# Minibinder design against a DUF3240 domain-containing protein

The target is a DUF3240 domain-containing protein from Gammaproteobacteria.

Target sequence: MRTLLMINIPPTLEEDMVDYLLALDDVDGFTTFAVNGHGEGSYANVAEQVSGHRRRIHFEVLVEPGTVGTVIAGLANQVGKGIHYWYLPVSGFGQT

Starting binder: SEERERFFQRLEGLQVVLDKLNRLIDEGSSEPAIRKIYRVVKRIANRVLRQSGSPPELREPLNIENPDNEEIRRIIAALREFVRAELERLRQ

Co-folded model of the target and the binder:
């Protein structure tokens, strides 16, 4: 059984988040993609102020349920502030 | 400052992975396990050394392709001394 841990960060934290996750024994891998955030929050630059959306990086980490707490516990101290996360159980996964 | 805080945090993160890499080598861990953590060490060290303006003699050993454990130990020792010195400087 797996849990999908979703993490959303400002772009400035991307490299630190990658370093953090790569060093964890219980994280086999993860996927990232750039997104535009809409809604509440401060804009980082004039381009974002004009466009009305913020650049964020989204991480998808497929982990054992017991690993979620370990990953979350280190985020503030080893990566930084402004990190949003949520997680949900995965009903199935596989590889062909 | 946020920039100083982030640099401090990166130094501490580097210290953590250096300690982990030392333990893996001391325990006789598999080559893939050592290589995985060494790649993280390289990522952080390259960023931190560029930020500090450190001399090339600290950066050049990181370019060794497929270093053996003895080469990795020497790199760890140099980086640990660098981290110690920088953390002390930042506390000043």
């Amino acid at each position: 059984m797996r849990t999908l841990l979703m993490i959303n960060i400002p772009p400035t934290l991307e490299e630190d988040m990658v370093d953090y996750l790569l060093a964890l024994d219980d994280v086999d891998g993860f996927t990232t993609f750039a997104v535009n955030g809409h809604g509440e929050g401060s804009y980082a630059n004039v381009a974002e102020q004009v466009s009305g959306h913020r650049r964020r990086i989204h991480f998808e980490v497929l982990v054992e349920p017991g690993t979620v707490g370990t990953v979350i516990a280190g985020l503030a101290n080893q990566v930084g502030k402004g990190i949003h996360y949520w997680y949900l159980p995965v009903s199935g996964f596989g590889q062909t | 400052s946020e920039e100083r805080e982030r640099f401090f945090q990166r130094l501490e993160g580097l210290q953590v992975v250096l300690d982990k890499l030392n333990r893996l080598i001391d325990e006789g861990s598999s080559e893939p396990a050592i290589r995985k953590i060494y790649r993280v060490v390289k990522r952080i060290a390259n960023r931190v050394l560029r930020q500090s303006g450190s001399p090339p003699e600290l950066r050049e050993p990181l370019n060794i392709e497929n270093p053996d454990n003895e080469e990795i130990r020497r790199i760890i020792a140099a980086l640990r001394e660098f981290v110690r010195a920088e953390l002390e400087r930042l506390r000043q």

All structures and binding outcomes here are computed predictions, not laboratory measurements.

1. The starting binder is the first template, the design on which mutations are made and against which they are judged. E31->A replaces a helix 2 glutamate that has no lasting contact with the target. The modelled interaction is essentially unchanged, and the template stays. Alanine does not engage the target either.

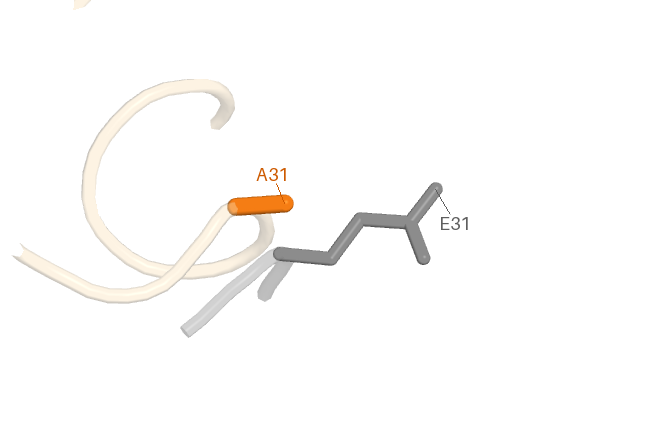
E31->A, with no target residue near enough to draw; close-ups show the old side chain in gray, the new in orange and target residues in blue. Only one of the repeated predictions is pictured each time, with dashes for its possible hydrogen bonds; the text follows the consensus of the predictions, so the two can differ.

2. K20->I, V40->M, R43->Q and R47->N come together. Binder K20, on helix 1, hydrogen-bonds to the target's A23 backbone and pairs with its D25. On helix 2, V40 rests against target D19, L22 and A23, while both arginines form salt bridges with target E15 and D19, and R47 with D16 too. The modelled interaction gets much weaker, and the binder has no reliable placement. Losing positive charges opposite acidic residues is a likely cause, though no mutation is isolated.

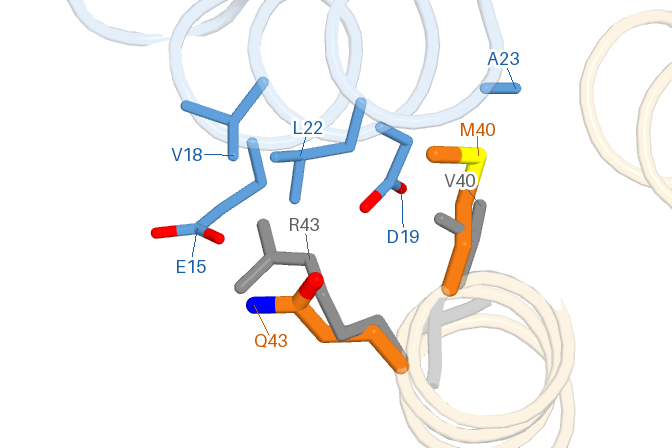
V40->M and R43->Q, overlaid on the template's pose, with target E15, V18, D19, L22 and A23.

3. This design combines K36->D, I37->E, I44->L and R47->H. In the template, K36 hydrogen-bonds to the target's L24 backbone, I37 touches target A23, I44 touches target D19, and R47 bridges to the target's acidic cluster of E15, D16 and D19. A much weaker modelled interaction results, with no dependable pose. Adding carboxylates while removing basic residues probably suits this acidic surface poorly.

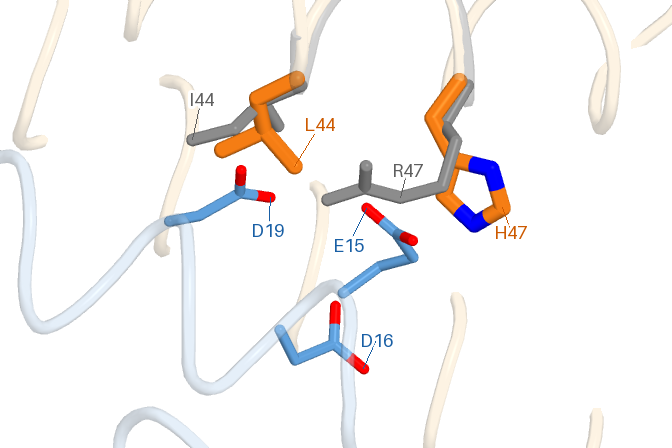
R47->H and I44->L, overlaid on the template's pose, with target E15, D16 and D19.

4. R10->M, I37->F, R43->F and R47->Q alter the binder's R10 salt bridge to target D16, its I37 contact with target A23, and the helix 2 arginines facing the acidic cluster. The modelled interaction weakens sharply. Placement is uncertain, plausibly because neutral side chains cannot replace the salt bridges.

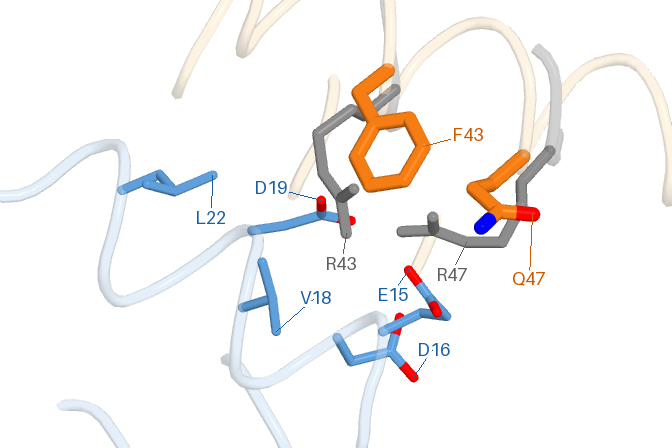
R43->F and R47->Q, overlaid on the template's pose, with target E15, D16, V18, D19 and L22.

5. R10->L, K20->A, K36->T and I44->T replace residues that contact target D16, A23 and D25, L24, and D19, respectively. The modelled interaction becomes far weaker, and no clear pose emerges. Binder R43 and R47 remain, so they appear insufficient to hold the interface alone.

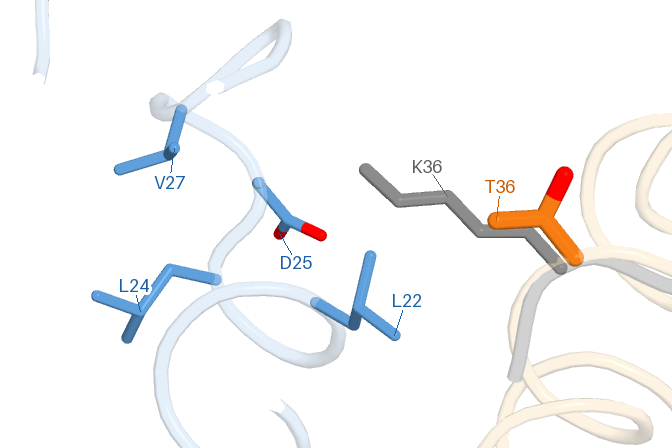
K36->T, overlaid on the template's pose, with target L22, L24, D25 and V27.

6. R10->S changes only the arginine that lies against target D16 and pairs with its charge. The modelled interaction gets weaker and the pose becomes uncertain. Serine is short and neutral, so the lost salt bridge is the likely reason.

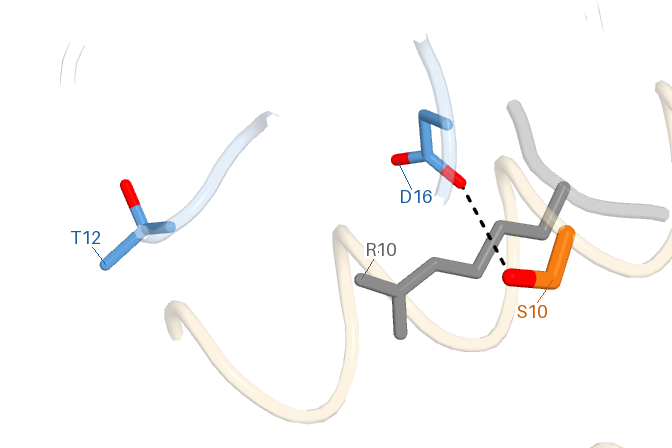
R10->S with target T12 and D16.

7. I37->F enlarges the side chain resting on target A23. This weakens the modelled interaction. Without a trustworthy pose the cause is unclear, but the ring may fit poorly in the space isoleucine fills.

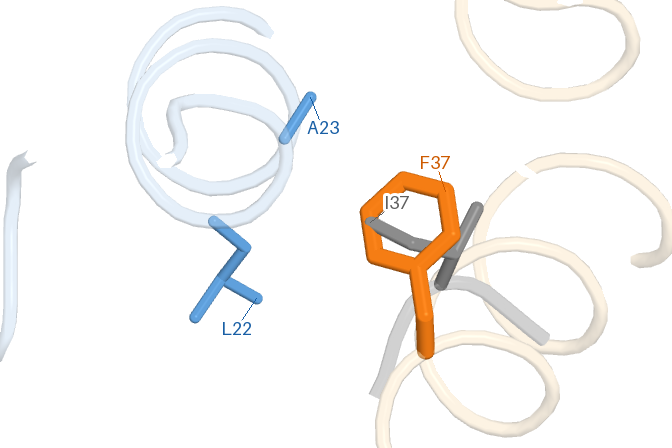
I37->F with target L22 and A23.

8. Q9->N shortens a helix 1 amide that grazes target residues A76 to G80. The modelled interaction gets much stronger, and this design becomes the template. Asparagine brushes the same stretch, while binder R6 gains contact with target L13 and binder R10 stops packing against target D16. The shorter amide may fit more easily, but the contacts do not explain so large a gain.

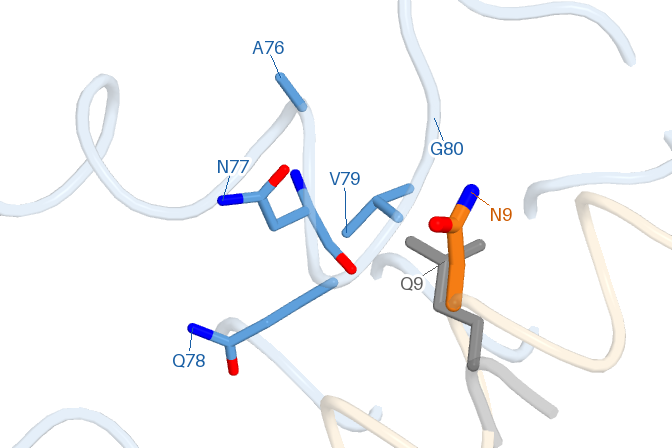
Q9->N with target A76, N77, Q78, V79 and G80.

9. R6->A, E12->K, K20->M and I44->H are made together. Binder R6 lies against target T12 and L13, E12 skims target N77, K20 holds target A23 and D25, and I44 meets target D19. The modelled interaction is far weaker, with no settled pose. Methionine cannot make lysine's polar contacts, although any of the mutations may contribute.

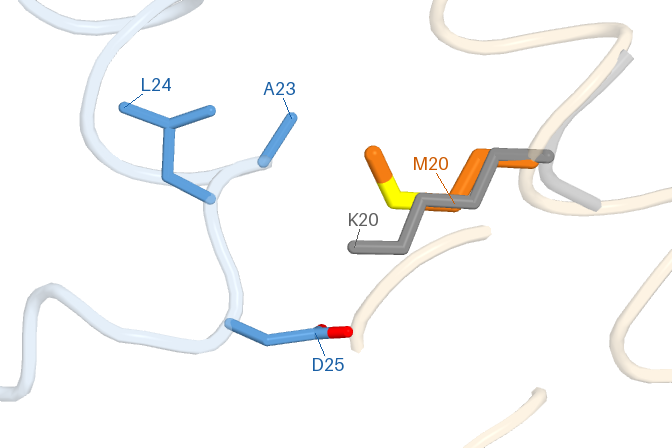
K20->M, overlaid on the template's pose, with target A23, L24 and D25.

10. K36->M replaces a lysine that, in this template, only brushes target L22 and L24. The modelled interaction weakens greatly. Methionine packs against target L22, and binder R10 and V17 gain packing with target D16 and A23, while binder R6 and I37 lose theirs with target T12 and A23. The lysine's charge may matter near this acidic surface even without close contact.

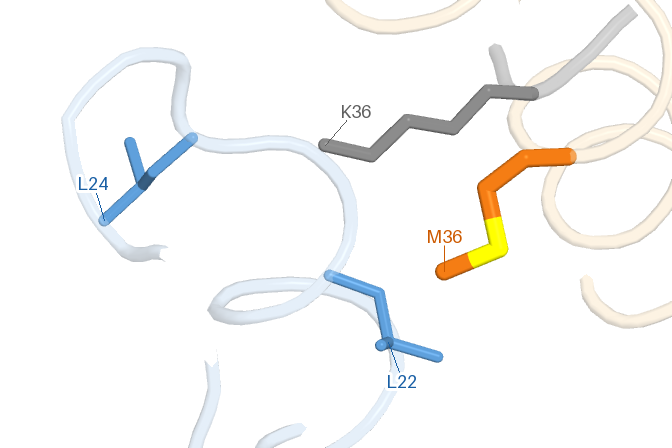
K36->M with target L22 and L24.

11. R47->P substitutes the arginine that bridges to target E15, D16 and D19. The result is a much weaker modelled interaction and no reliable placement. Proline removes the charge and probably also distorts helix 2.

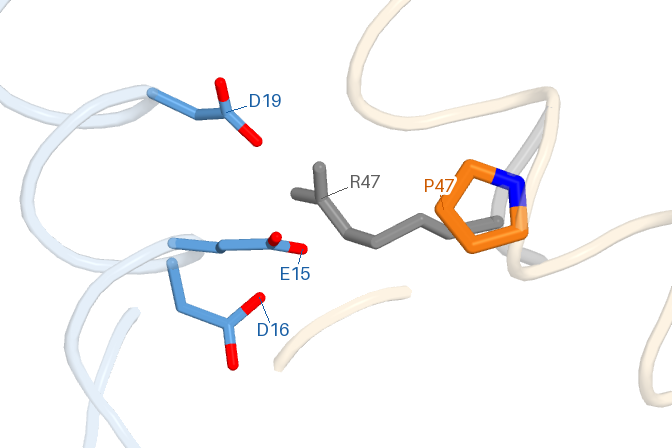
R47->P, overlaid on the template's pose, with target E15, D16 and D19.

12. K20->I, now alone, replaces the lysine bonded to the target's A23 backbone and D25 carboxylate. The modelled interaction gets far weaker. Isoleucine finds no lasting partner, though binder R10 regains packing against target D16. The site seems to need a long, positively charged hydrogen-bond donor.

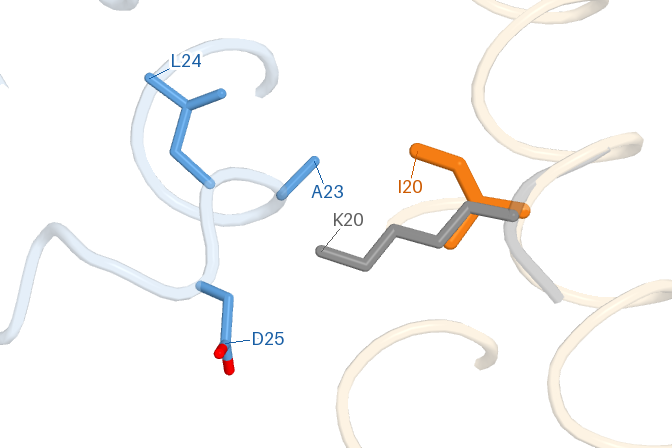
K20->I with target A23, L24 and D25.

13. R47->H puts histidine in place of the arginine spanning the target's acidic cluster. The modelled interaction is much weaker, and the pose is unresolved. Histidine is shorter and mostly neutral, and it disturbs helices less than proline, so lost charge and reach could explain both results.

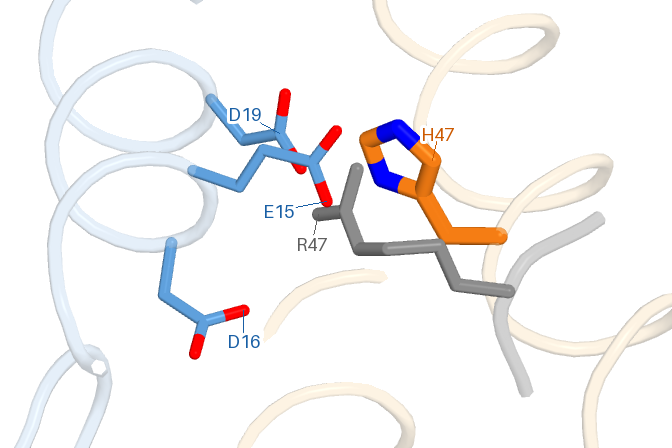
R47->H with target E15, D16 and D19.

14. R80->Q changes a binder helix 4 residue with no persistent target contact. The modelled interaction stays about level, and the mutation is not kept. Glutamine also makes no stable contact, and a new hydrogen bond from binder N9 to the target's V79 backbone brings no evident benefit.

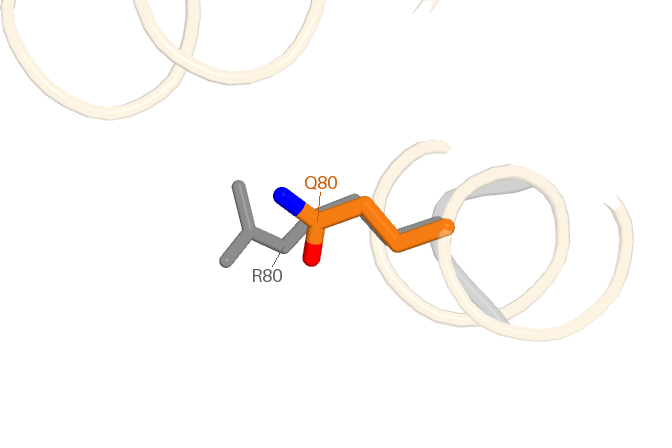
R80->Q, with no target residue near enough to draw.

15. G13->A adds a methyl group where binder helix 1 just reaches target Q78. The modelled interaction gets stronger, making this the new template. Alanine packs against that glutamine, and binder R10 again lies against target D16. The methyl probably fills a small gap and may also steady the helix.

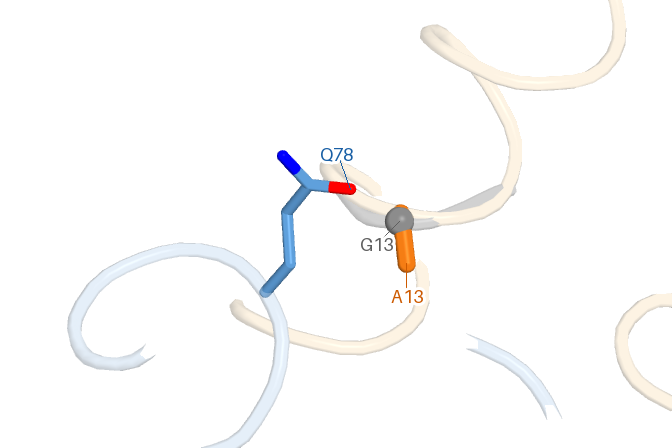
G13->A with target Q78.

16. This design carries R6->L, E12->N, L58->I and E65->P. Binder R6 rests on target L13 and E12 grazes target N77, while binder L58 in helix 3 and E65 in a loop have no regular target contact. The modelled interaction strengthens, and all four mutations enter the template. Binder N12 hydrogen-bonds to the target's N77 backbone, L6 lightly touches target L13, D16 and V79, and binder V40 loses contact with target A23. The new bond may help, but no mutation can be credited alone.

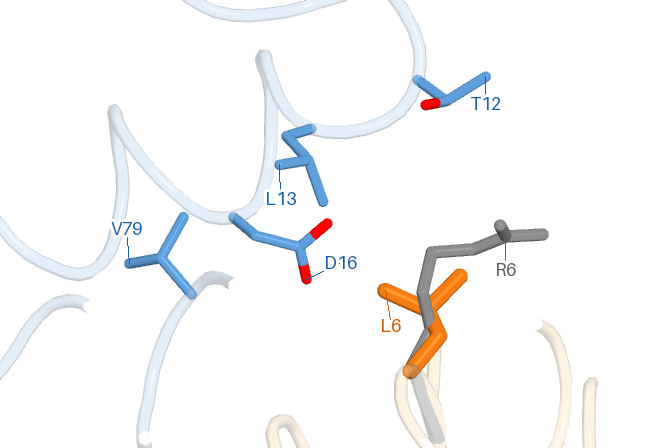
R6->L with target T12, L13, D16 and V79.

17. L6->W, A13->L, V16->L and R47->W introduce bulkier side chains. Binder L6 skims target L13, D16 and V79, binder A13 and V16 sit against target Q78, and R47 bridges to the acidic cluster. The modelled interaction gets much weaker, and the pose shifts. Binder W6 now packs against target Q78 and V79, binder L13 against target Q78, and binder L16 against target A23, while W47 has no lasting contact. Binder N9 and R10 gain hydrogen bonds around target N77 and Q78, but N12 loses its own. The new contacts probably cannot offset the lost R47 salt bridges, though the effects are not separated.

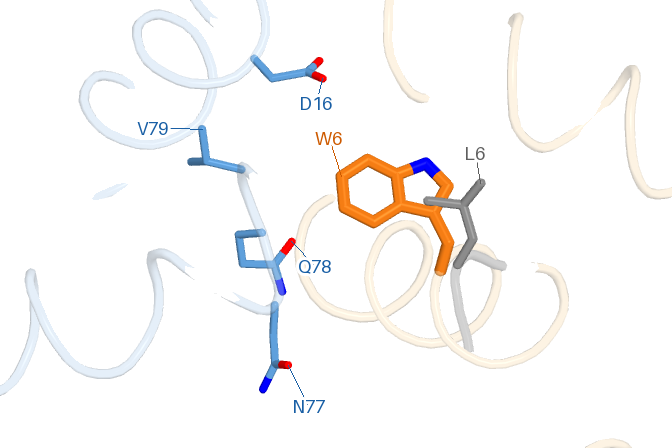
L6->W, with the old binder overlaid on the new pose, beside target D16, N77, Q78 and V79.

Design 16 is the best overall, with a far stronger modelled interaction than the starting binder and a confidently predicted interface. It carries R6->L, Q9->N, E12->N, G13->A, L58->I and E65->P.

Final binder: SEERELFFNRLNALQVVLDKLNRLIDEGSSEPAIRKIYRVVKRIANRVLRQSGSPPEIREPLNIPNPDNEEIRRIIAALREFVRAELERLRQ

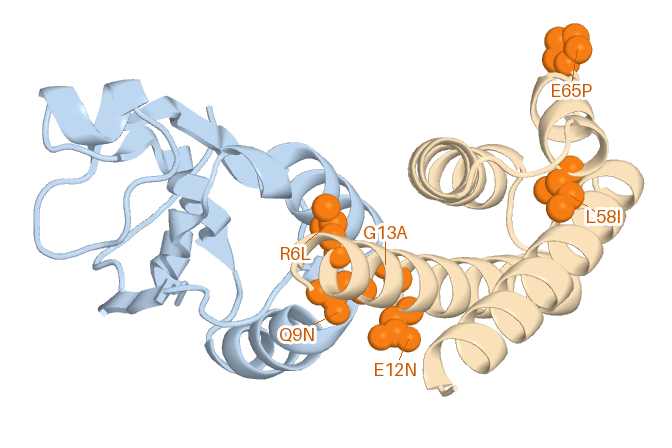
The final complex, with the target in pale blue, the binder in pale orange and side chains that differ from the start as orange spheres.

The predictions favor long, positively charged side chains facing the target's acidic residues. Binder R10 pairs with target D16, R43 with target D19, R47 with target E15, D16 and D19, and K20 with target D25. Single mutations support this at positions 10, 20 and 47, and also favor lysine over methionine at 36, whereas R43 is changed only in combinations. Between the charges, the aliphatic binder residues V40 and I44 pack against target D19, with V40 also reaching target L22.

Opposite target N77 to V79, the predictions favor compact side chains on binder helix 1: asparagine at 9 and alanine at 13, with less direct support for asparagine at 12 and valine at 16. They argue against trading the interface's positive charges for neutral, hydrophobic or acidic residues, against proline at 47, and against phenylalanine at 37.